Variants of a minibinder against mitochondrial ATP synthase subunit delta

The target is the delta subunit of the eumetazoan mitochondrial ATP synthase F(1) complex: MAAIRSMSRLLTSRSLSSTAKRCYSEEMNFTFASGNQIFYDGKSVKQVDVPSFSGSFGILPKHVPTLAVLRPGVVSVYENEGAVKKIFVSSGTVTINDDSSVQIIAEEAHPVENIDLSAARDLLSKAQSQLSSAANDQAKAEAEIAIEVGEALVKAAE

The starting binder has 63 residues: QGFYGAIPEEKMLEPVRKFTREVKRLFRLYQSGEISKEEFFRLYREAWRQFRRDMIEEYLKAQ

The two are predicted to dock like this:
């Protein structure tokens, strides 16, 4: 009696589970935090494009696990509803995990639409002056970082 | 080439691992309520300063 009822429940209740081609791997869990705010906190997104040393590269679900430094530049986030958000990062790292979760951690980040081109050019000019007045190798290296950030910021705002 | 382009990729791995471990620690403390949001961001900025120091060291070695 009990075995027949168990078999009947199995045949009738489990057939409903196949309606979706579930692919948790078609979306990725995305976190993007900076020193001034959290832009994404465990949100599902379709794709993220990041500025790396080999150029811009796209992160999709099932990307191989990666730990990398980001160049100063624009991160593009492709949201599930079709919006694309562009966020400038001054310095960042990206971690891609084997469960398709992705974390971008930035020192400073700003939506591209909030960048003032004139202010970006002034910042670059100040960084160039910082280089020419640098007294030692450490100060020169810091100025070179600032120049790279400033150049990327101007490019993002143009 | 710029600053980051002058550092061999393999030399960036240990600084990035060290930084990532620290940030993961800070995030765990924040999620458990052991530190506030304000304390998290203060320590997060300090982690970034240390990461920058480590990267500058690698840059200077590569000169």
């Amino acid at each position: 009696m009990a075995a027949i009822r168990s078999m009947s429940r199995l045949l009738t209740s489990r057939s409903l589970s196949s309606t979706a081609k579930r692919c948790y791997s078609e979306e990725m869990n995305f976190t993007f935090a900076s020193g001034n705010q959290i832009f994404y906190d465990g949100k599902s997104v379709k794709q993220v494009d990041v500025p790396s040393f080999s150029g811009s590269f796209g992160i999709l679900p099932k990307h191989v696990p990666t730990l990398a430094v980001l160049r100063p530049g624009v991160v593009s986030v492709y949201e599930n509803e079709g919006a694309v958000k562009k966020i400038f990062v001054s310095s960042g790292t990206v971690t891609i995990n084997d469960d398709s979760s992705v974390q971008i951690i930035a020192e400073e980040a700003h939506p591209v639409e909030n960048i003032d081109l004139s202010a970006a050019r002034d910042l670059l000019s100040k960084a160039q002056s910082q280089l020419s007045s640098a007294a030692n190798d450490q100060a020169k290296a810091e100025a070179e970082i600032a120049i790279e950030v400033g150049e990327a910021l101007v490019k993002a705002a143009e | 080439q710029g600053f980051y382009g002058a550092i061999p990729e393999e030399k960036m791995l240990e600084p990035v691992r060290k930084f990532t471990r620290e940030v993961k620690r800070l995030f765990r403390l924040y999620q458990s309520g052991e530190i506030s949001k304000e304390e998290f961001f203060r320590l997060y900025r300090e982690a970034w300063r240390q990461f920058r120091r480590d990267m500058i060291e690698e840059y200077l070695k590569a000169q």

The site spans target strands bearing Leu67, Val69, Thr93 and Ile105, their neighboring loops, and a helical stretch from Asp137 to Glu148. The binder meets it with an N-terminal loop and two helices. All structures and outcomes here are computed, with no laboratory measurement. Each trial mutates the best binder so far, called the reference. Mutated residues are the binder's, and the partners they touch are the target's.

Trial 1 puts threonine in place of Tyr44 and asparagine in place of Ile56, both in the second helix. Tyr44 lies against Ser34, Gly35, Ile105 and Ala106, hydrogen bonding to the Ala106 backbone, while Ile56 rests on Ala141, Glu142 and Ile145. The predicted effect on binding is strongly negative. Both new residues only graze the target, and the hydrogen bond is gone. Small polar groups probably cover these surfaces poorly, though the loss cannot be divided between them.

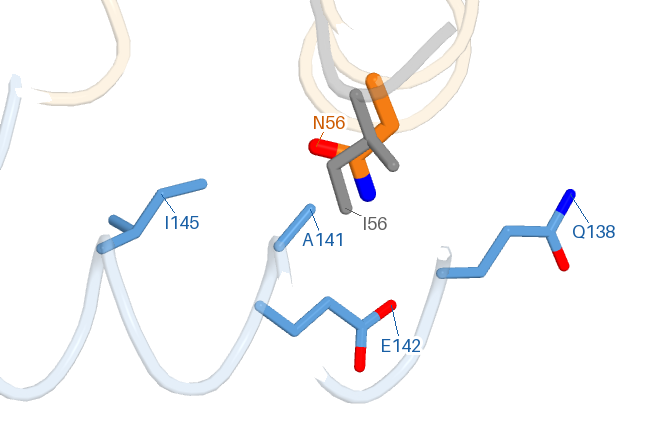
Asparagine (orange) in place of Ile56 (gray), with target Gln138, Ala141, Glu142 and Ile145 (blue). The close-ups each come from a single predicted structure, whose polar contacts are dashed; the discussion ignores those that don't recur across predictions.

Trial 2 puts isoleucine in place of Tyr4 and valine in place of Leu13. Tyr4, in the loop, contacts Val69, Pro72 and Glu148; Leu13, in the first helix, only brushes Leu67. The pair is predicted to disfavor binding. Ile4 meets Val69 and Arg71 but gives up Pro72 and Glu148, and Val13 stays peripheral. The missing ring is the likelier cause, although it is not isolated here.

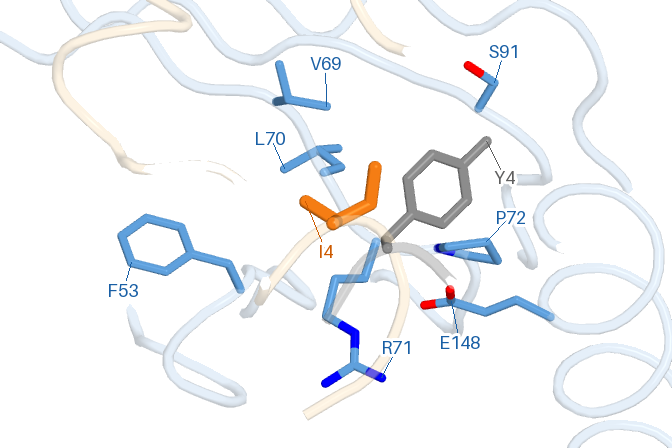
Isoleucine in place of Tyr4, with target Val69, Arg71, Pro72 and Glu148.

Trial 3 puts isoleucine in place of Phe41, which rests on Gly35 from the second helix. With it in place, predicted binding is about the same as for the reference, which is retained. Ile41 makes only a glancing contact with the target's Ile4, suggesting that the ring contributes little in this design.

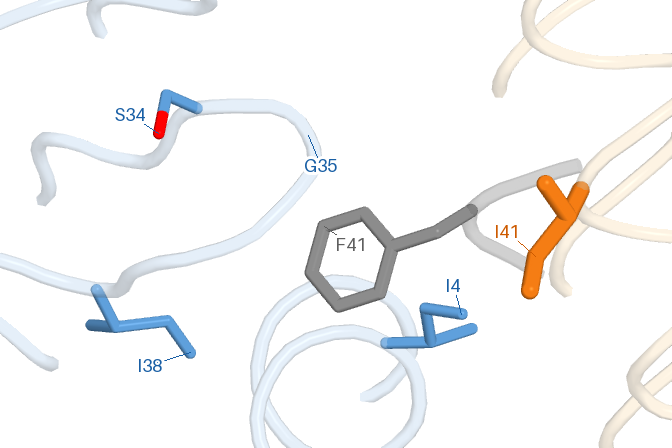
Isoleucine in place of Phe41, with target Ile4, Ser34, Gly35 and Ile38.

Trial 4 puts lysine in place of Tyr4, the ring against Val69, Pro72 and Glu148. The computed effect on binding is strongly negative. The complex cannot be modelled reliably, so no new contacts can be described. A flexible, charged chain may be a poor substitute for a ring on this partly nonpolar patch.

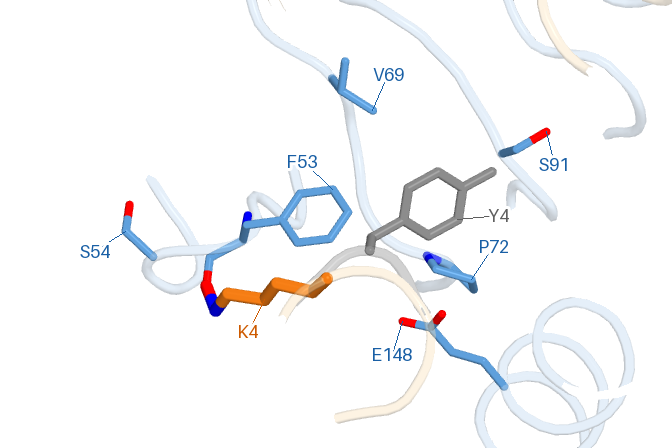
Lysine in place of Tyr4, with target Phe53, Val69, Pro72 and Glu148.

Trial 5 puts lysine in place of Phe3, a loop residue that covers Ile145 and hydrogen bonds through its backbone to Glu148. The mutation is predicted to disfavor binding. Lys3 still touches Ile145 and forms a salt bridge with Glu144, but the binder's Tyr59 loses its hydrogen bond to that glutamate, and its Tyr4 leaves Pro72. The new charge pair apparently does not repay the disturbance.

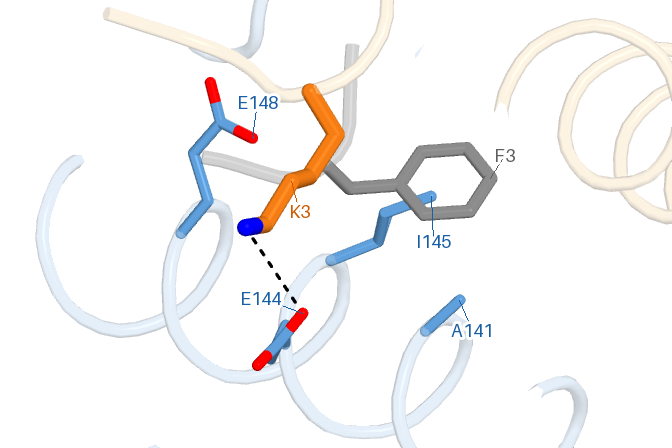
Lysine in place of Phe3, with target Glu144, Ile145 and Glu148.

Trial 6 puts leucine in place of Glu9, which skims Phe53 from the first helix, and methionine in place of Trp48 in the second. Trp48 spans Ser91, Gly92, Ile105, Ala106 and Glu107 and hydrogen bonds to the Ala106 backbone. With both in place, predicted binding is weaker than for the reference. Leu9 has no stable partner, and Met48 touches only Ala106 and Glu107, without the hydrogen bond. Either mutation could be responsible.

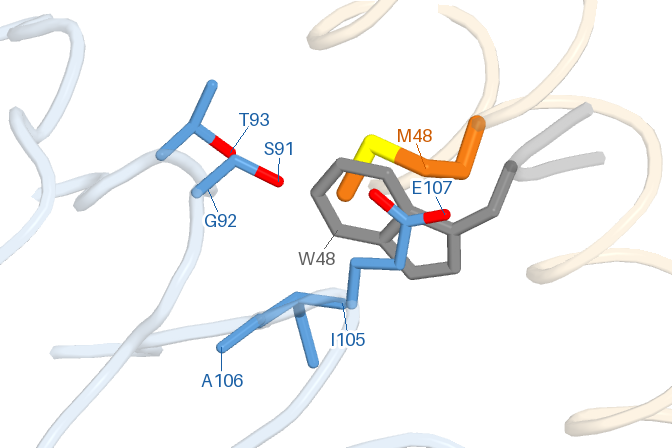
Methionine in place of Trp48, with target Ser91, Gly92, Ile105, Ala106 and Glu107.

Trial 7 again puts methionine in place of Trp48, now with isoleucine in place of Phe19, which contacts Thr93 and Ile105 from the first helix. The predicted effect on binding is strongly positive, and this variant becomes the reference. Ile19 only grazes those partners and Met48 keeps just Glu107, but the binder's Val16 gains Thr93 and its Phe27 gains Thr31 and Ala33. Removing two bulky rings together may let the first helix settle against the strands; neither mutation can be credited alone.

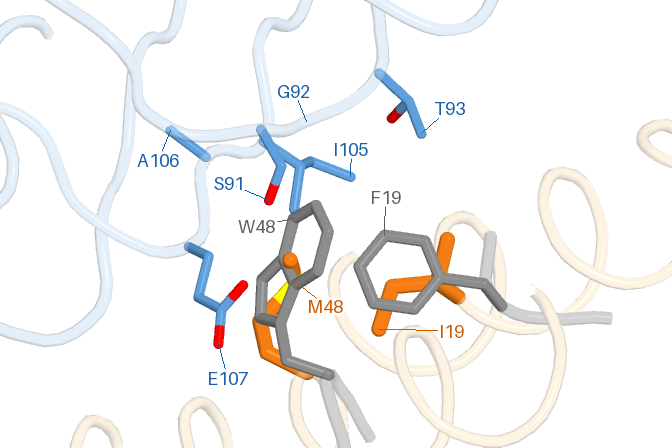
Methionine in place of Trp48 and isoleucine in place of Phe19, with target Thr93, Ile105, Ala106 and Glu107.

Trial 8 puts phenylalanine in place of Ile56, which sits on Ala141, Glu142 and Ile145. The mutation is predicted to disfavor binding. Phe56 keeps Ala141 but trades the others for Asp137 and Gln138. The ring probably fits less well, exchanging nonpolar Ile145 for more polar surroundings.

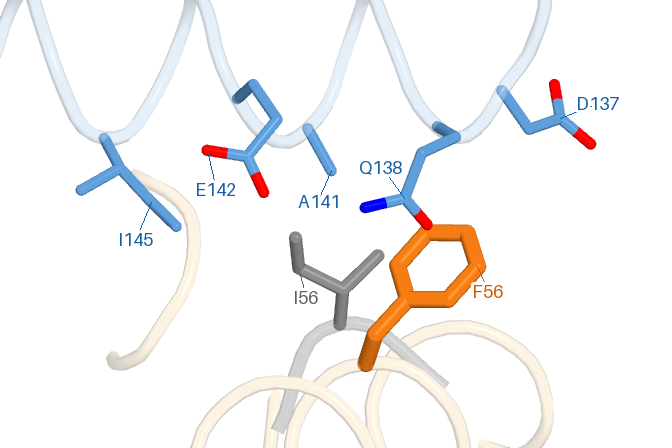
Phenylalanine in place of Ile56, with target Asp137, Gln138, Ala141 and Ile145.

Trial 9 puts tryptophan in place of Tyr59, which touches Ala141 and hydrogen bonds to Glu144 from late in the second helix. Modelled binding is about the same as for the reference, which stands. Trp59 lies against Lys140 and Ala141, and this broader contact may offset the lost bond.

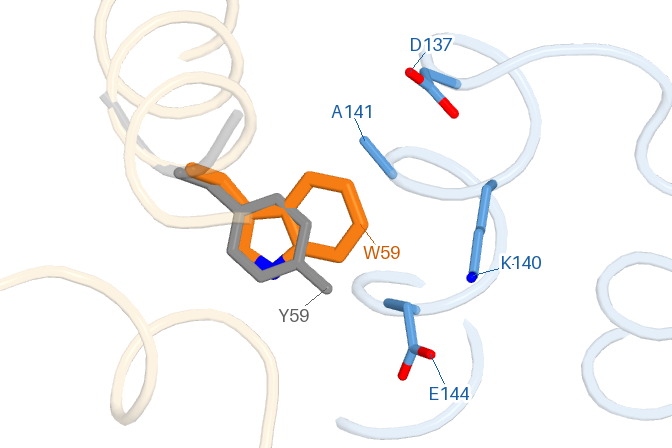
Tryptophan in place of Tyr59, with target Lys140, Ala141 and Glu144.

Trial 10 puts glutamate in place of Tyr4, which now contacts Val69, Arg71 and Pro72. The predicted effect on binding is negative. Glu4 touches Phe53 and forms a salt bridge with Arg71 but leaves Val69 and Pro72, and the binder's Phe3 loses its backbone bond to Glu148. Ring packing again seems to hold the loop better than charge does.

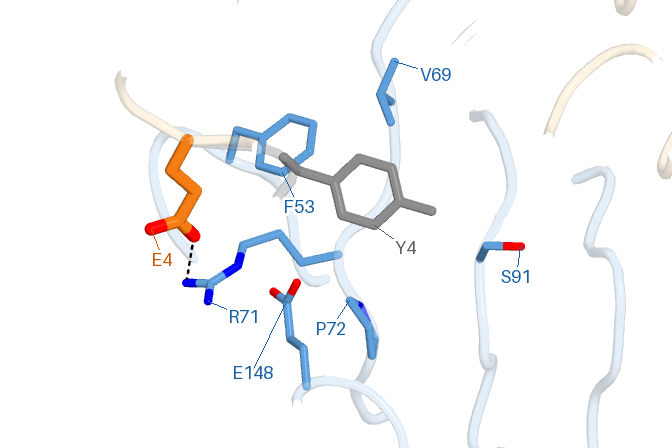
Glutamate in place of Tyr4, with target Phe53, Val69, Arg71 and Pro72.

Trial 11 puts isoleucine in place of both Val23 and Phe41. Val23 meets Ile105 from the first helix, and Phe41 now covers Gly35, Asn36, Gln37 and Ile38. The pair is expected to disfavor binding. Ile23 keeps Ile105, but Ile41 only skims Gly35 and Asn36, and the binder's Phe40 loses Ile38. The ring may matter more than in trial 3 because it now covers more, though crowding by Ile23 is also possible.

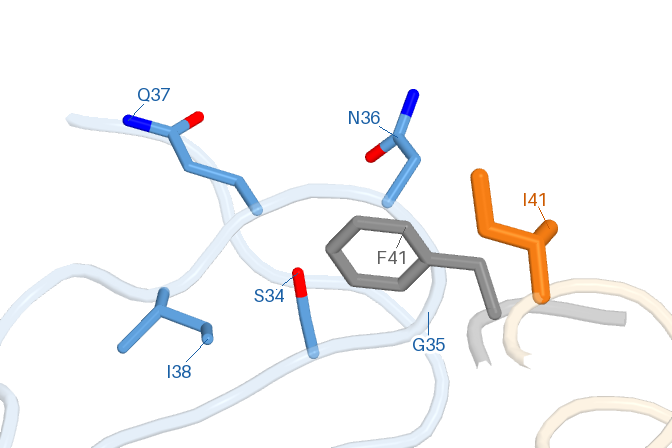
Isoleucine in place of Phe41, with target Gly35, Asn36, Gln37 and Ile38.

Trial 12 puts valine in place of Ile19, which grazes Thr93 and Ile105, and arginine in place of Gln31, which hydrogen bonds to Asp41 from the first helix. With both in place, predicted binding is stronger than for the reference, and both are carried forward. Val19 settles on Ile105, and Arg31 forms a salt bridge with Asp41. A closer fit, the charge pair or both could explain the gain.

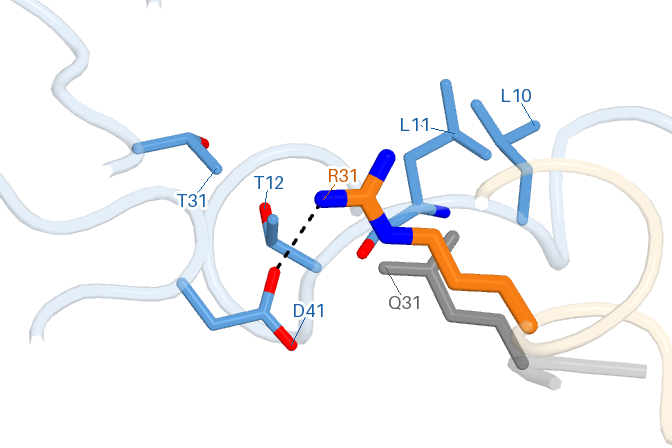
Arginine in place of Gln31, with target Thr31 and Asp41.

Trial 13 puts methionine in place of Phe40, which contacts Ile38 from the second helix, and glycine in place of Met48, which now contacts Ala106 and Glu107. The computed effect on binding is negative. Met40 hardly reaches Ile38, Gly48 has no lasting contact, and the binder's Phe27 loses Thr31 and Ile38. Lost packing is a likely cause, and glycine may also loosen the helix.

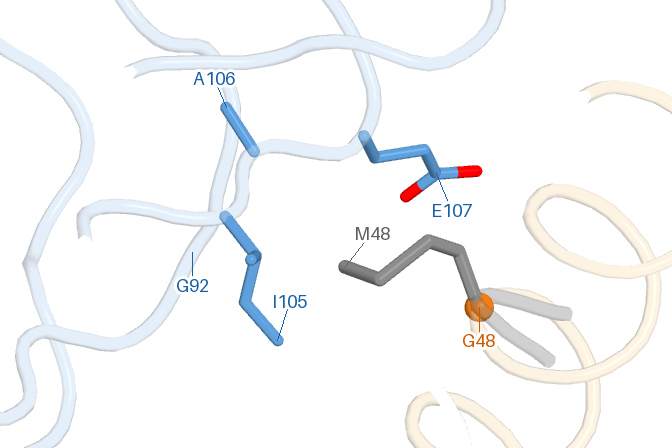
Glycine in place of Met48, with target Ala106 and Glu107.

Trial 14 puts aspartate in place of Lys24, a first-helix residue in faint contact with Asn97 and Gln103. The mutation has a neutral influence on predicted binding and is not kept. Asp24 finds no regular partner, so the position probably lies too far out for its charge to matter.

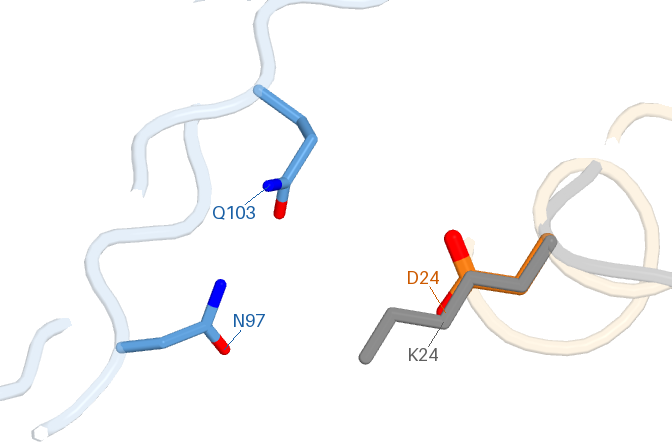
Aspartate in place of Lys24, with target Asn97 and Gln103.

Trial 15 puts alanine in place of Val16, which touches Leu67 and Thr93 from the first helix. Predicted binding is stronger than for the reference, and the mutation is carried forward. Ala16 keeps only Leu67, but the binder's Arg17 gains Leu67, its Thr20 hydrogen bonds to Thr93, and its Phe51 reaches Val69. The smaller side chain plausibly lets these residues move closer.

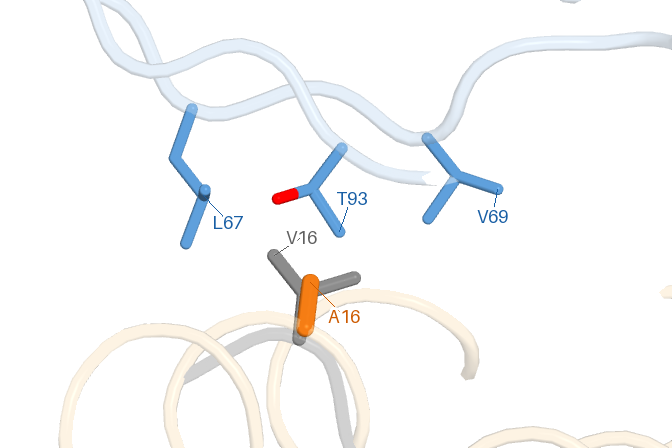
Alanine in place of Val16, with target Leu67, Val69 and Thr93.

Trial 16 puts arginine in place of Phe3, now against Glu144 and Ile145, and glutamine in place of Ala16, against Leu67. The predicted effect on binding is negative. Arg3 adds a salt bridge with Glu144, and Gln16 reaches Val69 and hydrogen bonds to Thr93 and the Ala68 backbone. However, the binder's Tyr4 shifts from Val69, Arg71 and Pro72 to Phe53 and Ile145. That displacement, which either mutation might cause, may outweigh the new bonds.

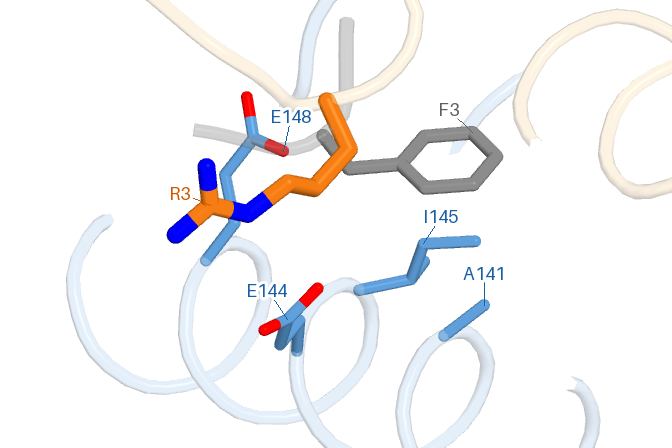
Arginine in place of Phe3, with target Glu144, Ile145 and Glu148.

Trial 17 puts tryptophan in place of both Val23, which touches Ile105, and Arg52, which forms salt bridges with Glu107 and Glu142 from the second helix. The pair is predicted to disfavor binding. Trp23 adds Thr31, and Trp52 touches Ile145 and hydrogen bonds to Ser91 and Glu107. The salt bridges disappear, and the binder's Phe27 and Phe40 both leave Ile38, so lost charge pairing and excess bulk are each plausible causes.

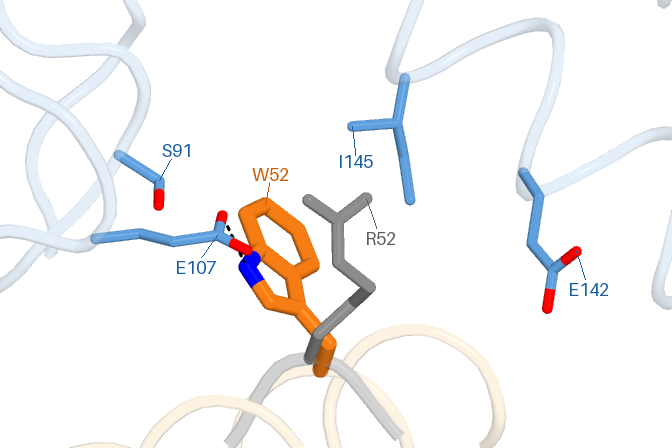
Tryptophan in place of Arg52, with target Ser91, Glu107, Glu142 and Ile145.

The best design comes from trial 15 and differs from the start by Ala16, Val19, Arg31 and Met48. Its interface is modelled with confidence, and its predicted binding is far better than that of the starting binder: QGFYGAIPEEKMLEPARKVTREVKRLFRLYRSGEISKEEFFRLYREAMRQFRRDMIEEYLKAQ

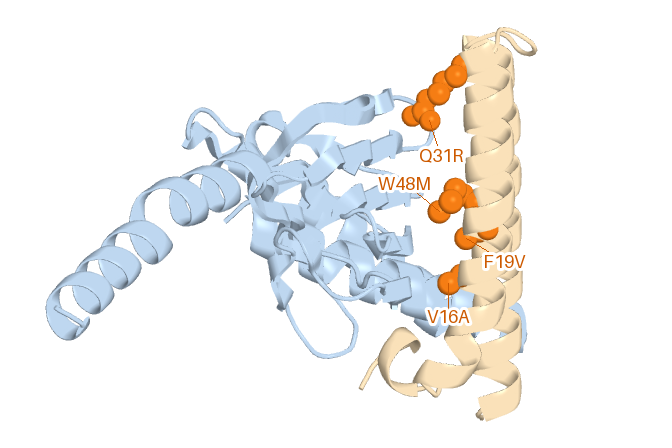
The final complex, with the target pale blue, the binder pale orange and the side chains that differ from the start as orange spheres.

The predictions favor modest side chains facing the target's central strands: alanine at binder position 16 against Leu67, valines at 19 and 23 against Ile105, and methionine at 48 beside Ala106 and Glu107, although only position 16 is tested alone. Around these they favor aromatic rings, with the binder's Phe3 on Ile145, Tyr4 on Val69 and Pro72, and Phe27, Phe40, Phe41 and Tyr44 along the target segment from Thr31 to Ile38. Against the target helix, isoleucine suits position 56, and either tyrosine or tryptophan serves at 59. The favored design also pairs its Arg31 with Asp41 and its Arg52 with Glu107 and Glu142.

The predictions disfavor charged residues at binder positions 3 and 4, even when they form salt bridges, and phenylalanine at 56. Paired mutations also caution against small polar residues at 44 and 56, glycine at 48, glutamine at 16, added bulk at 23 and tryptophan at 52. A side chain that leaves room for its neighbors to reach this target often fares better in the predictions than one that makes more contacts of its own.